# Mutating a nanobody against a Sphingomonas methylated-DNA--protein-cysteine methyltransferase

Target sequence: MQPLPLSEHRLSTPIGEVVLLTDATGTLRALDFADYDARMRRLLDRHYGVAGWSIAPAAATGAAVDAVTAYFAGDLTAIDSLPTVTGGTTFQRAVWAALRRVTAGDTVSYGDIAAMIDRPSAVRAVGMANGANPVAIVVPCHRIIGRSGALTGYAGGVERKRWLLAHERRDGLFGG

Starting nanobody (VHH): EVQLVESGGGLVQAGGSLRLSCVASGIISISSLMAWYRQPPGNERDWVATIFRSGTYYADSVKGRFTVSRDNAKNTLYLQMNSLEPEDTATYYCWDAKNEIWGQGTLVTVSS

The site combines a target stretch from S12 to E17, a helix carrying E159, R160, R162, W163 and A166, and loop residues D35, R169, L173 and F174. Initially, binder W47, T50 and Y57 cover the first stretch, L33, F52, W95, A97 and E100 face the helix, and R45 and W102 reach F174 and L173.

All structures and outcomes here, whether gains, losses or ties, are computed rather than measured. Numbering is sequential along each chain, not an antibody scheme, and mutations are always in the binder.

## S32H+F52K

With S32H+F52K, predicted binding falls sharply relative to the starting design. S32 grazed target E159, while F52 lay against E159 and R160. The variant has no reliable pose, so a lysine repelled by R160 is only one possibility. Neither mutation is kept.

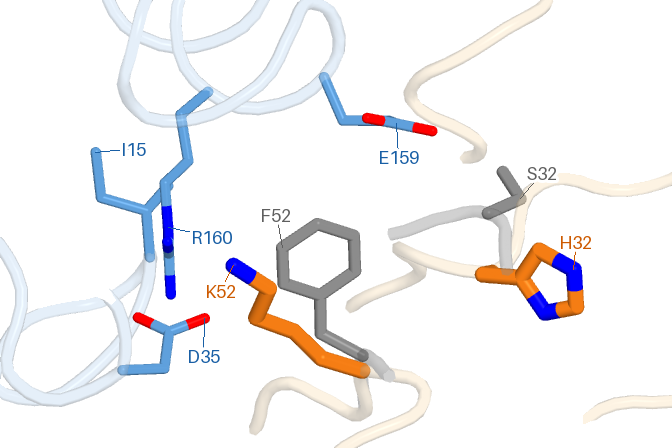
S32H+F52K overlaid on the earlier pose near target I15, D35, E159 and R160, with old side chains gray, new ones orange and target residues blue. Here and below, any dashes link polar atoms that lie close in one sampled model; a bond that most other predictions lack is treated as absent in the text.

## S31A

A quick look at S31A: it seems to help predicted binding, and becomes the running best. This CDR1 position only brushes target E159, with or without its hydroxyl. Binder W47 gains contact with target S12, while R53 loses its salt bridge to E159 and S54 its packing against D35. These contacts don't readily explain the gain.

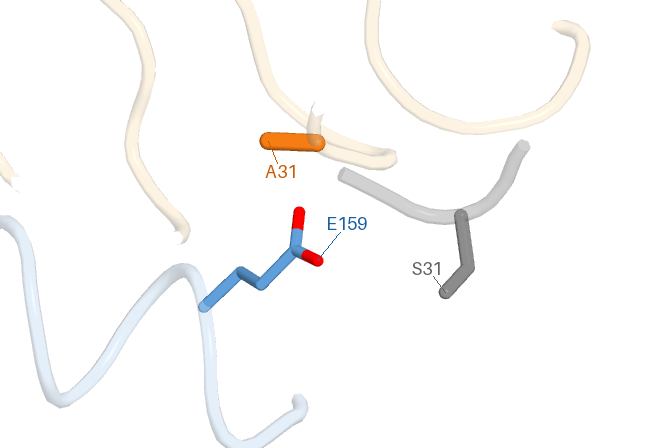
S31A beside target E159, with the old binder overlaid on the new pose.

## T50N+Y57Q

Given T50N+Y57Q, the variant is expected to fall far short of the running best. In CDR2, T50 rested on target P14 and hydrogen-bonded to its backbone, while Y57 covered G16 and E17. No dependable pose emerges. Asparagine may fit the proline less well than branched threonine, but the pair doesn't isolate that.

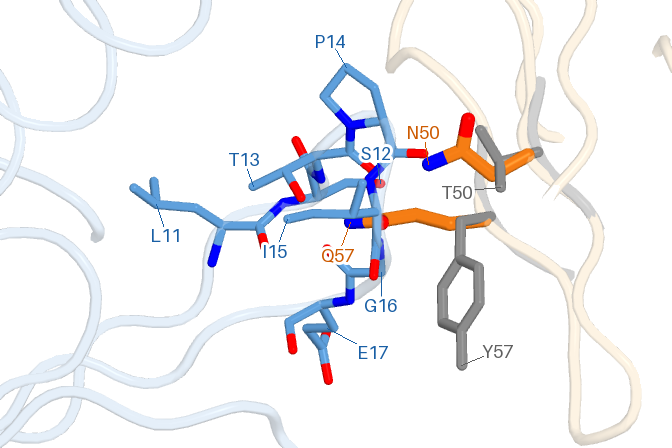
T50N+Y57Q overlaid on the earlier pose along target L11 to E17.

## L33F+Y57L+Y58F+E100D

The predicted outcome of L33F+Y57L+Y58F+E100D is a large loss of binding. L33 sat against target I15 and E159, Y57 covered G16 and E17, Y58's backbone bonded to S12, and E100 made a salt bridge with R169. A bulkier residue at 33 or a shorter acid at 100 could hurt, but the pose is too uncertain to assign blame.

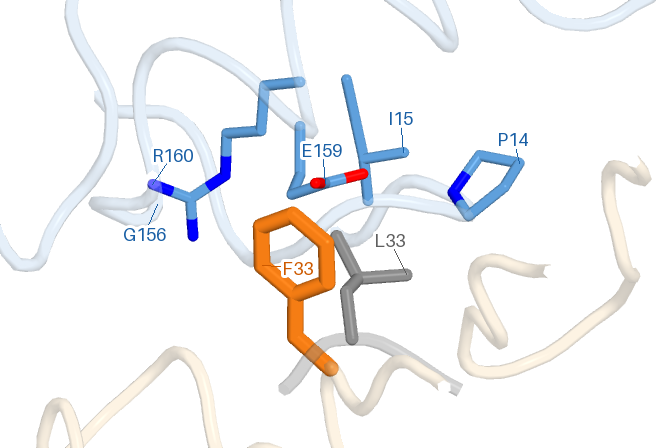
L33F near target P14, I15, E159 and R160.

## F52L+A97N

Next is F52L+A97N, which enhances modelled binding and becomes the running best. A97 in CDR3 simply touched target E159. N97 hydrogen-bonds to both its side chain and backbone, and also lies against R162 and W163. L52 makes only light contacts where F52 leaned on R160. Binder L33 gains W163, as W95 trades it for A166. The amide's bonds are a plausible reason for the gain, though both mutations arrive together.

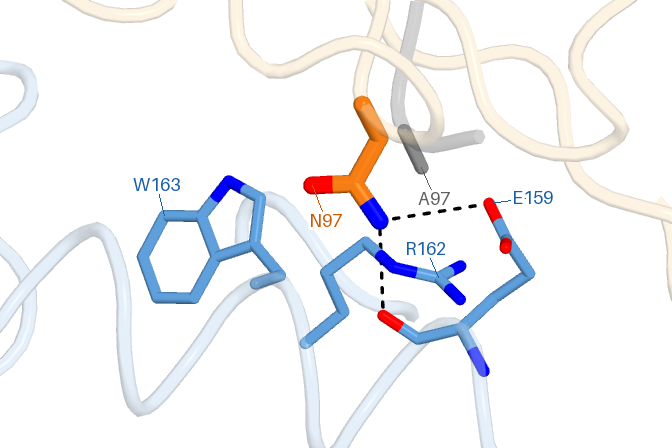
A97N among target E159, R162 and W163.

## Y57L

Y57L seems to hurt predicted binding badly. Leucine still meets target G16 and adds I15, but binder T50 loses its packing on P14, and W47 and K63 lose S12. New contacts around target L173 to G175 apparently don't compensate. Leucine may seat the binder differently along the S12 to G16 stretch, so Y57 stays.

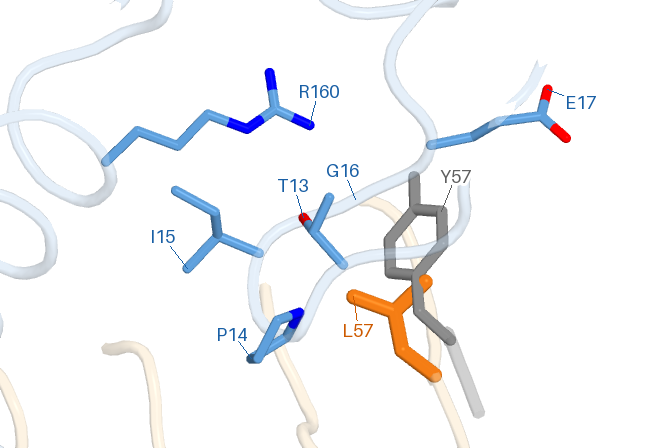
Y57L beside target T13 to E17 and R160.

## L33T+T50N+L52N+N97Y

With L33T+T50N+L52N+N97Y, the variant is expected to bind far less well than the running best. It alters L33's greasy contact with target I15 and W163, T50's fit on P14, L52's light touch and N97's bonds to E159 all at once. No trustworthy pose remains to separate the effects.

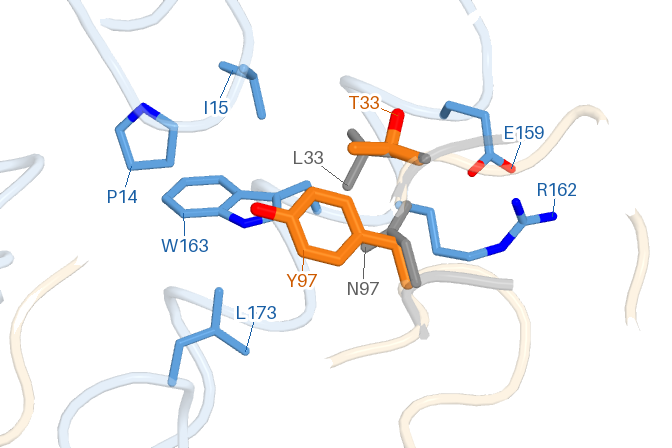
L33T and N97Y overlaid on the earlier pose near target P14, I15, E159, R162 and W163.

## W95A+K98Y

The computed result of W95A+K98Y is a steep drop in binding. W95 covered target A166 and L173, whereas K98 only skimmed E159 and R162. Removing the indole could leave a hydrophobic gap, but the pose is unresolved and the tyrosine may contribute.

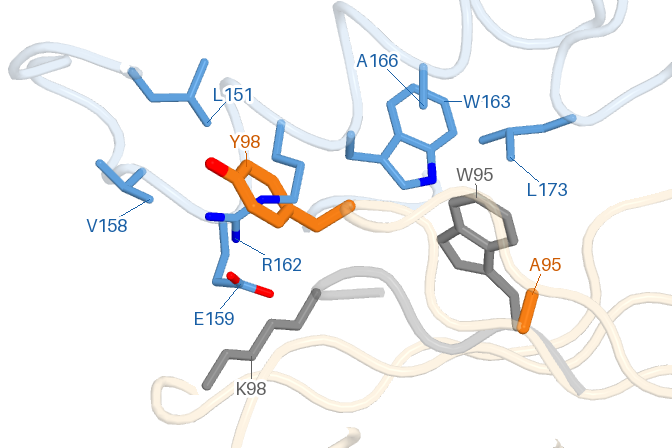
W95A+K98Y overlaid on the earlier pose near target E159, R162, W163, A166 and L173.

## L33F+L52F+S54T+Y58D

Here the mutations are L33F+L52F+S54T+Y58D, and predicted binding is greatly diminished. The pose shifts. F33 meets target G157, E159 and R160, giving up leucine's contacts with I15 and W163 and its backbone bond to E159. F52 lies against I15 and R160, T54 bonds to the T13 and G16 backbone, and D58 loses tyrosine's faint touch on S12. The larger ring at 33 may drive the shift, though it isn't tested alone.

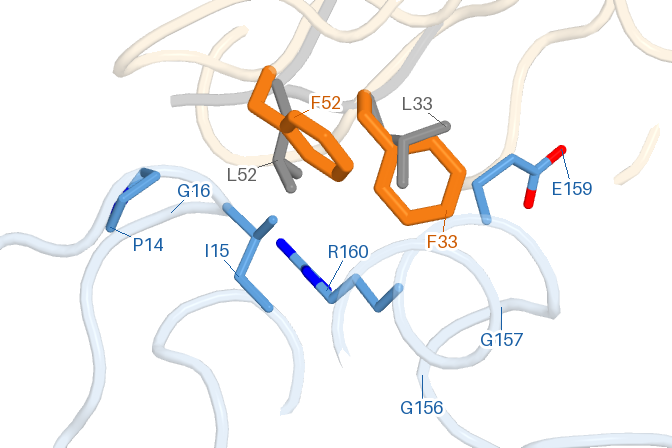
L33F and L52F near target I15, G157, E159 and R160, with the old binder overlaid on the new pose.

## S29P+I30S+R53K+K98S

S29P+I30S+R53K+K98S appears to help predicted binding, and all four carry forward. Positions 29, 30 and 53 have no lasting target contact before or after, and 98 still just grazes target E159 and R162. Binder W95 even loses A166. The contacts don't explain this, though proline could stiffen CDR1, and dropping K98 removes a positive charge near R162.

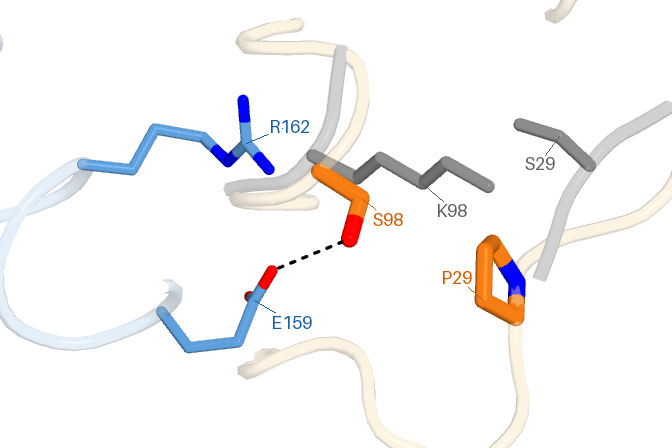
S29P and K98S, with target E159 and R162.

## L33V+Y57W

Given L33V+Y57W, expected binding is far below the running best. The shorter valine merely brushes target P14 and E159, losing I15, W163 and the backbone bond to E159. W57 keeps G16 and adds E17, while binder S54 switches its hydrogen bond from R160 to D35. Poor filling at 33 is a likely cause, without clearing the tryptophan.

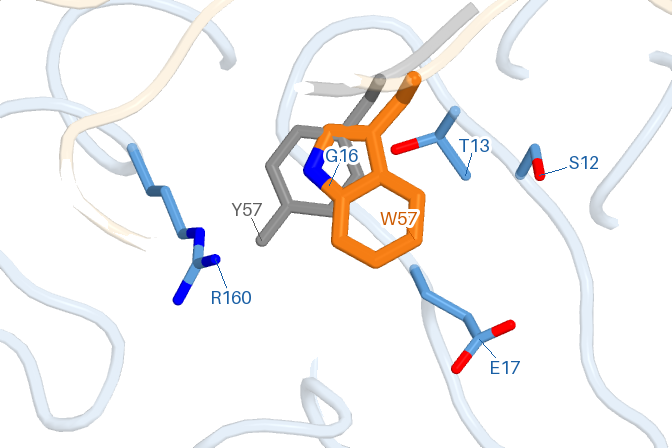
Y57W beside target S12, T13, G16, E17 and R160.

## N97E

The modelled outcome of N97E is a large loss of binding. Glutamate gains a salt bridge to target R162, but gives up the hydrogen bonds to E159 and the contact with W163. Binder L33's backbone bond to E159 also goes. Presumably the problem is replacing a hydrogen-bond donor with a negative charge beside another acid.

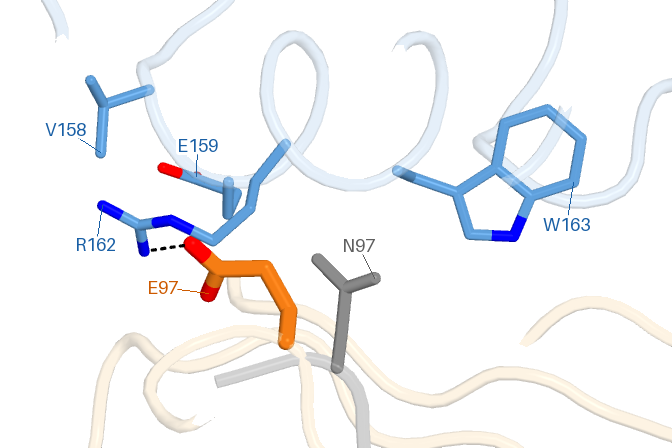
N97E among target V158, E159, R162 and W163.

## S98T

Here S98T leaves predicted binding essentially unaffected. Threonine turns a glancing contact with target E159 into a hydrogen bond, while binder N97 loses its packing against R162. The changes may offset each other, and S98 stays.

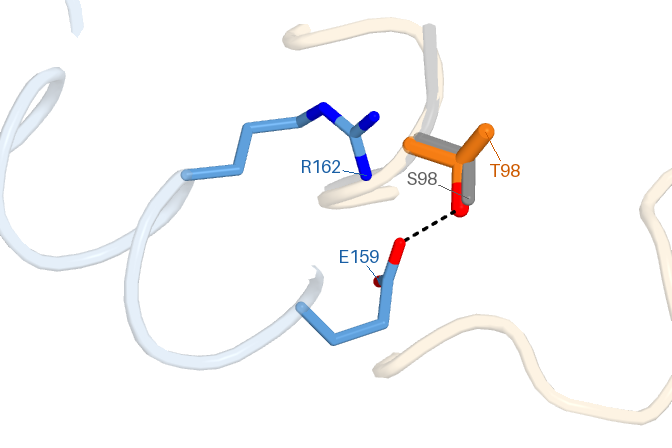
S98T next to target E159 and R162.

## L33P+N97L

L33P+N97L looks harmful to predicted binding. Proline has no backbone NH, and it loses the bond to target E159 along with the I15 and W163 contacts. L97 still lies against R162 and W163, but its side chain cannot hydrogen-bond. Both mutations weaken the modelled hold on E159, which probably explains the setback.

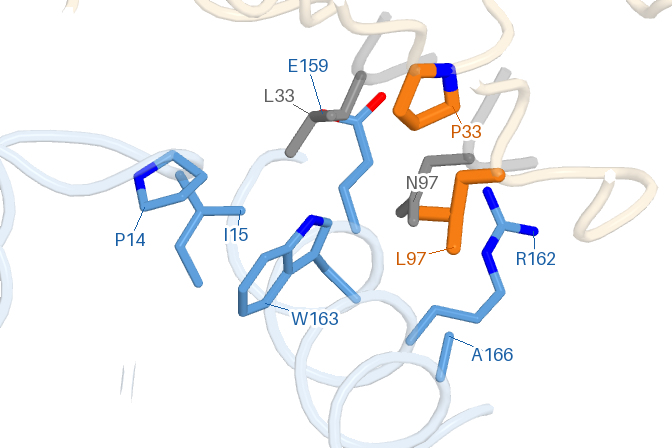
L33P+N97L near target P14, I15, E159, R162 and W163.

## A31H+L52Q

With A31H+L52Q, the variant is predicted to trail the running best by a wide margin. A31 was just within reach of target E159, and L52 rested on R160. Crowding at 31 or lost nonpolar contact at 52 could be responsible, but there is no credible pose to check.

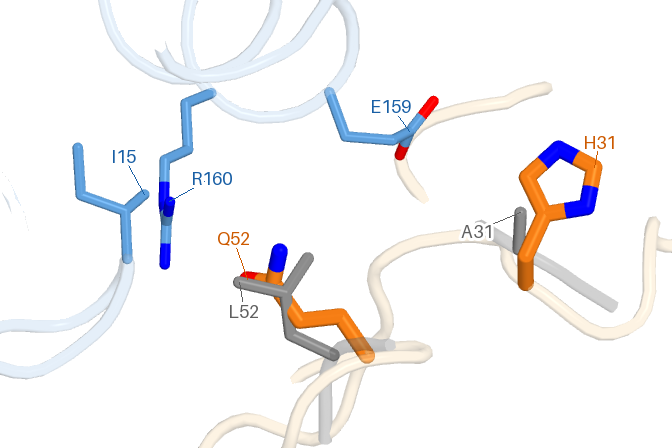
A31H+L52Q overlaid on the earlier pose near target I15, E159 and R160.

## Y57Q

The predicted outcome of Y57Q is no real change in binding, so Y57 stays. Glutamine keeps target G16, adds E17 and hydrogen-bonds to S12, while binder L33 loses packing against E159 and W163. A ring is evidently optional here. That points to T50N in the earlier T50N+Y57Q loss, although the background differs.

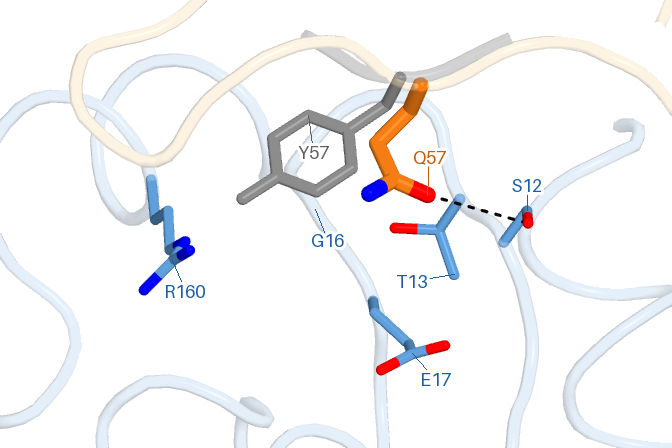
Y57Q beside target S12, T13, G16, E17 and R160.

## Y58F

Here Y58F makes little difference to computed binding and isn't adopted. Either ring has only marginal contact with target S12, so the hydroxyl seems dispensable.

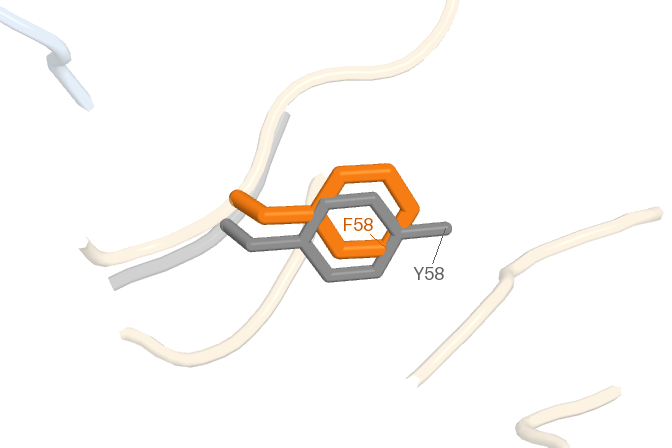
Y58F, with no target residue close enough to draw.

## The overall best

The best design carries S29P+I30S+S31A+F52L+R53K+A97N+K98S. It has a confidently modelled interface and is predicted to bind far better than the start.

Final sequence: EVQLVESGGGLVQAGGSLRLSCVASGIIPSASLMAWYRQPPGNERDWVATILKSGTYYADSVKGRFTVSRDNAKNTLYLQMNSLEPEDTATYYCWDNSNEIWGQGTLVTVSS

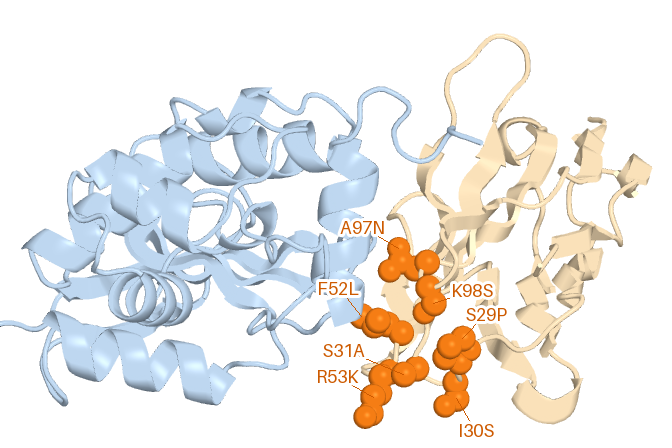
The final complex, with the target pale blue, the binder pale orange and side chains that differ from the start as orange spheres.

## What this target wants

On the target helix, the predictions favor a neutral hydrogen-bond donor, N97, facing E159, and a medium hydrophobe, L33, against I15 and W163, with its backbone free to bond to E159. Binder E100 supplies an acid for R169, Y37 hydrogen-bonds to W163, and L52 and S54 meet R160.

At the edges, the favored design keeps binder W47 and T50 on target P14, W95 and W102 on L173, and R45 on F174. Position 57 accepts tyrosine or glutamine over G16, while Y58F and S98T are tolerated.

The clearest things to avoid are glutamate at 97, despite its salt bridge, and leucine at 57. Replacing L33, T50 or W95, or putting a polar residue at 52, also goes with weaker predicted binding, though only in variants carrying other mutations too.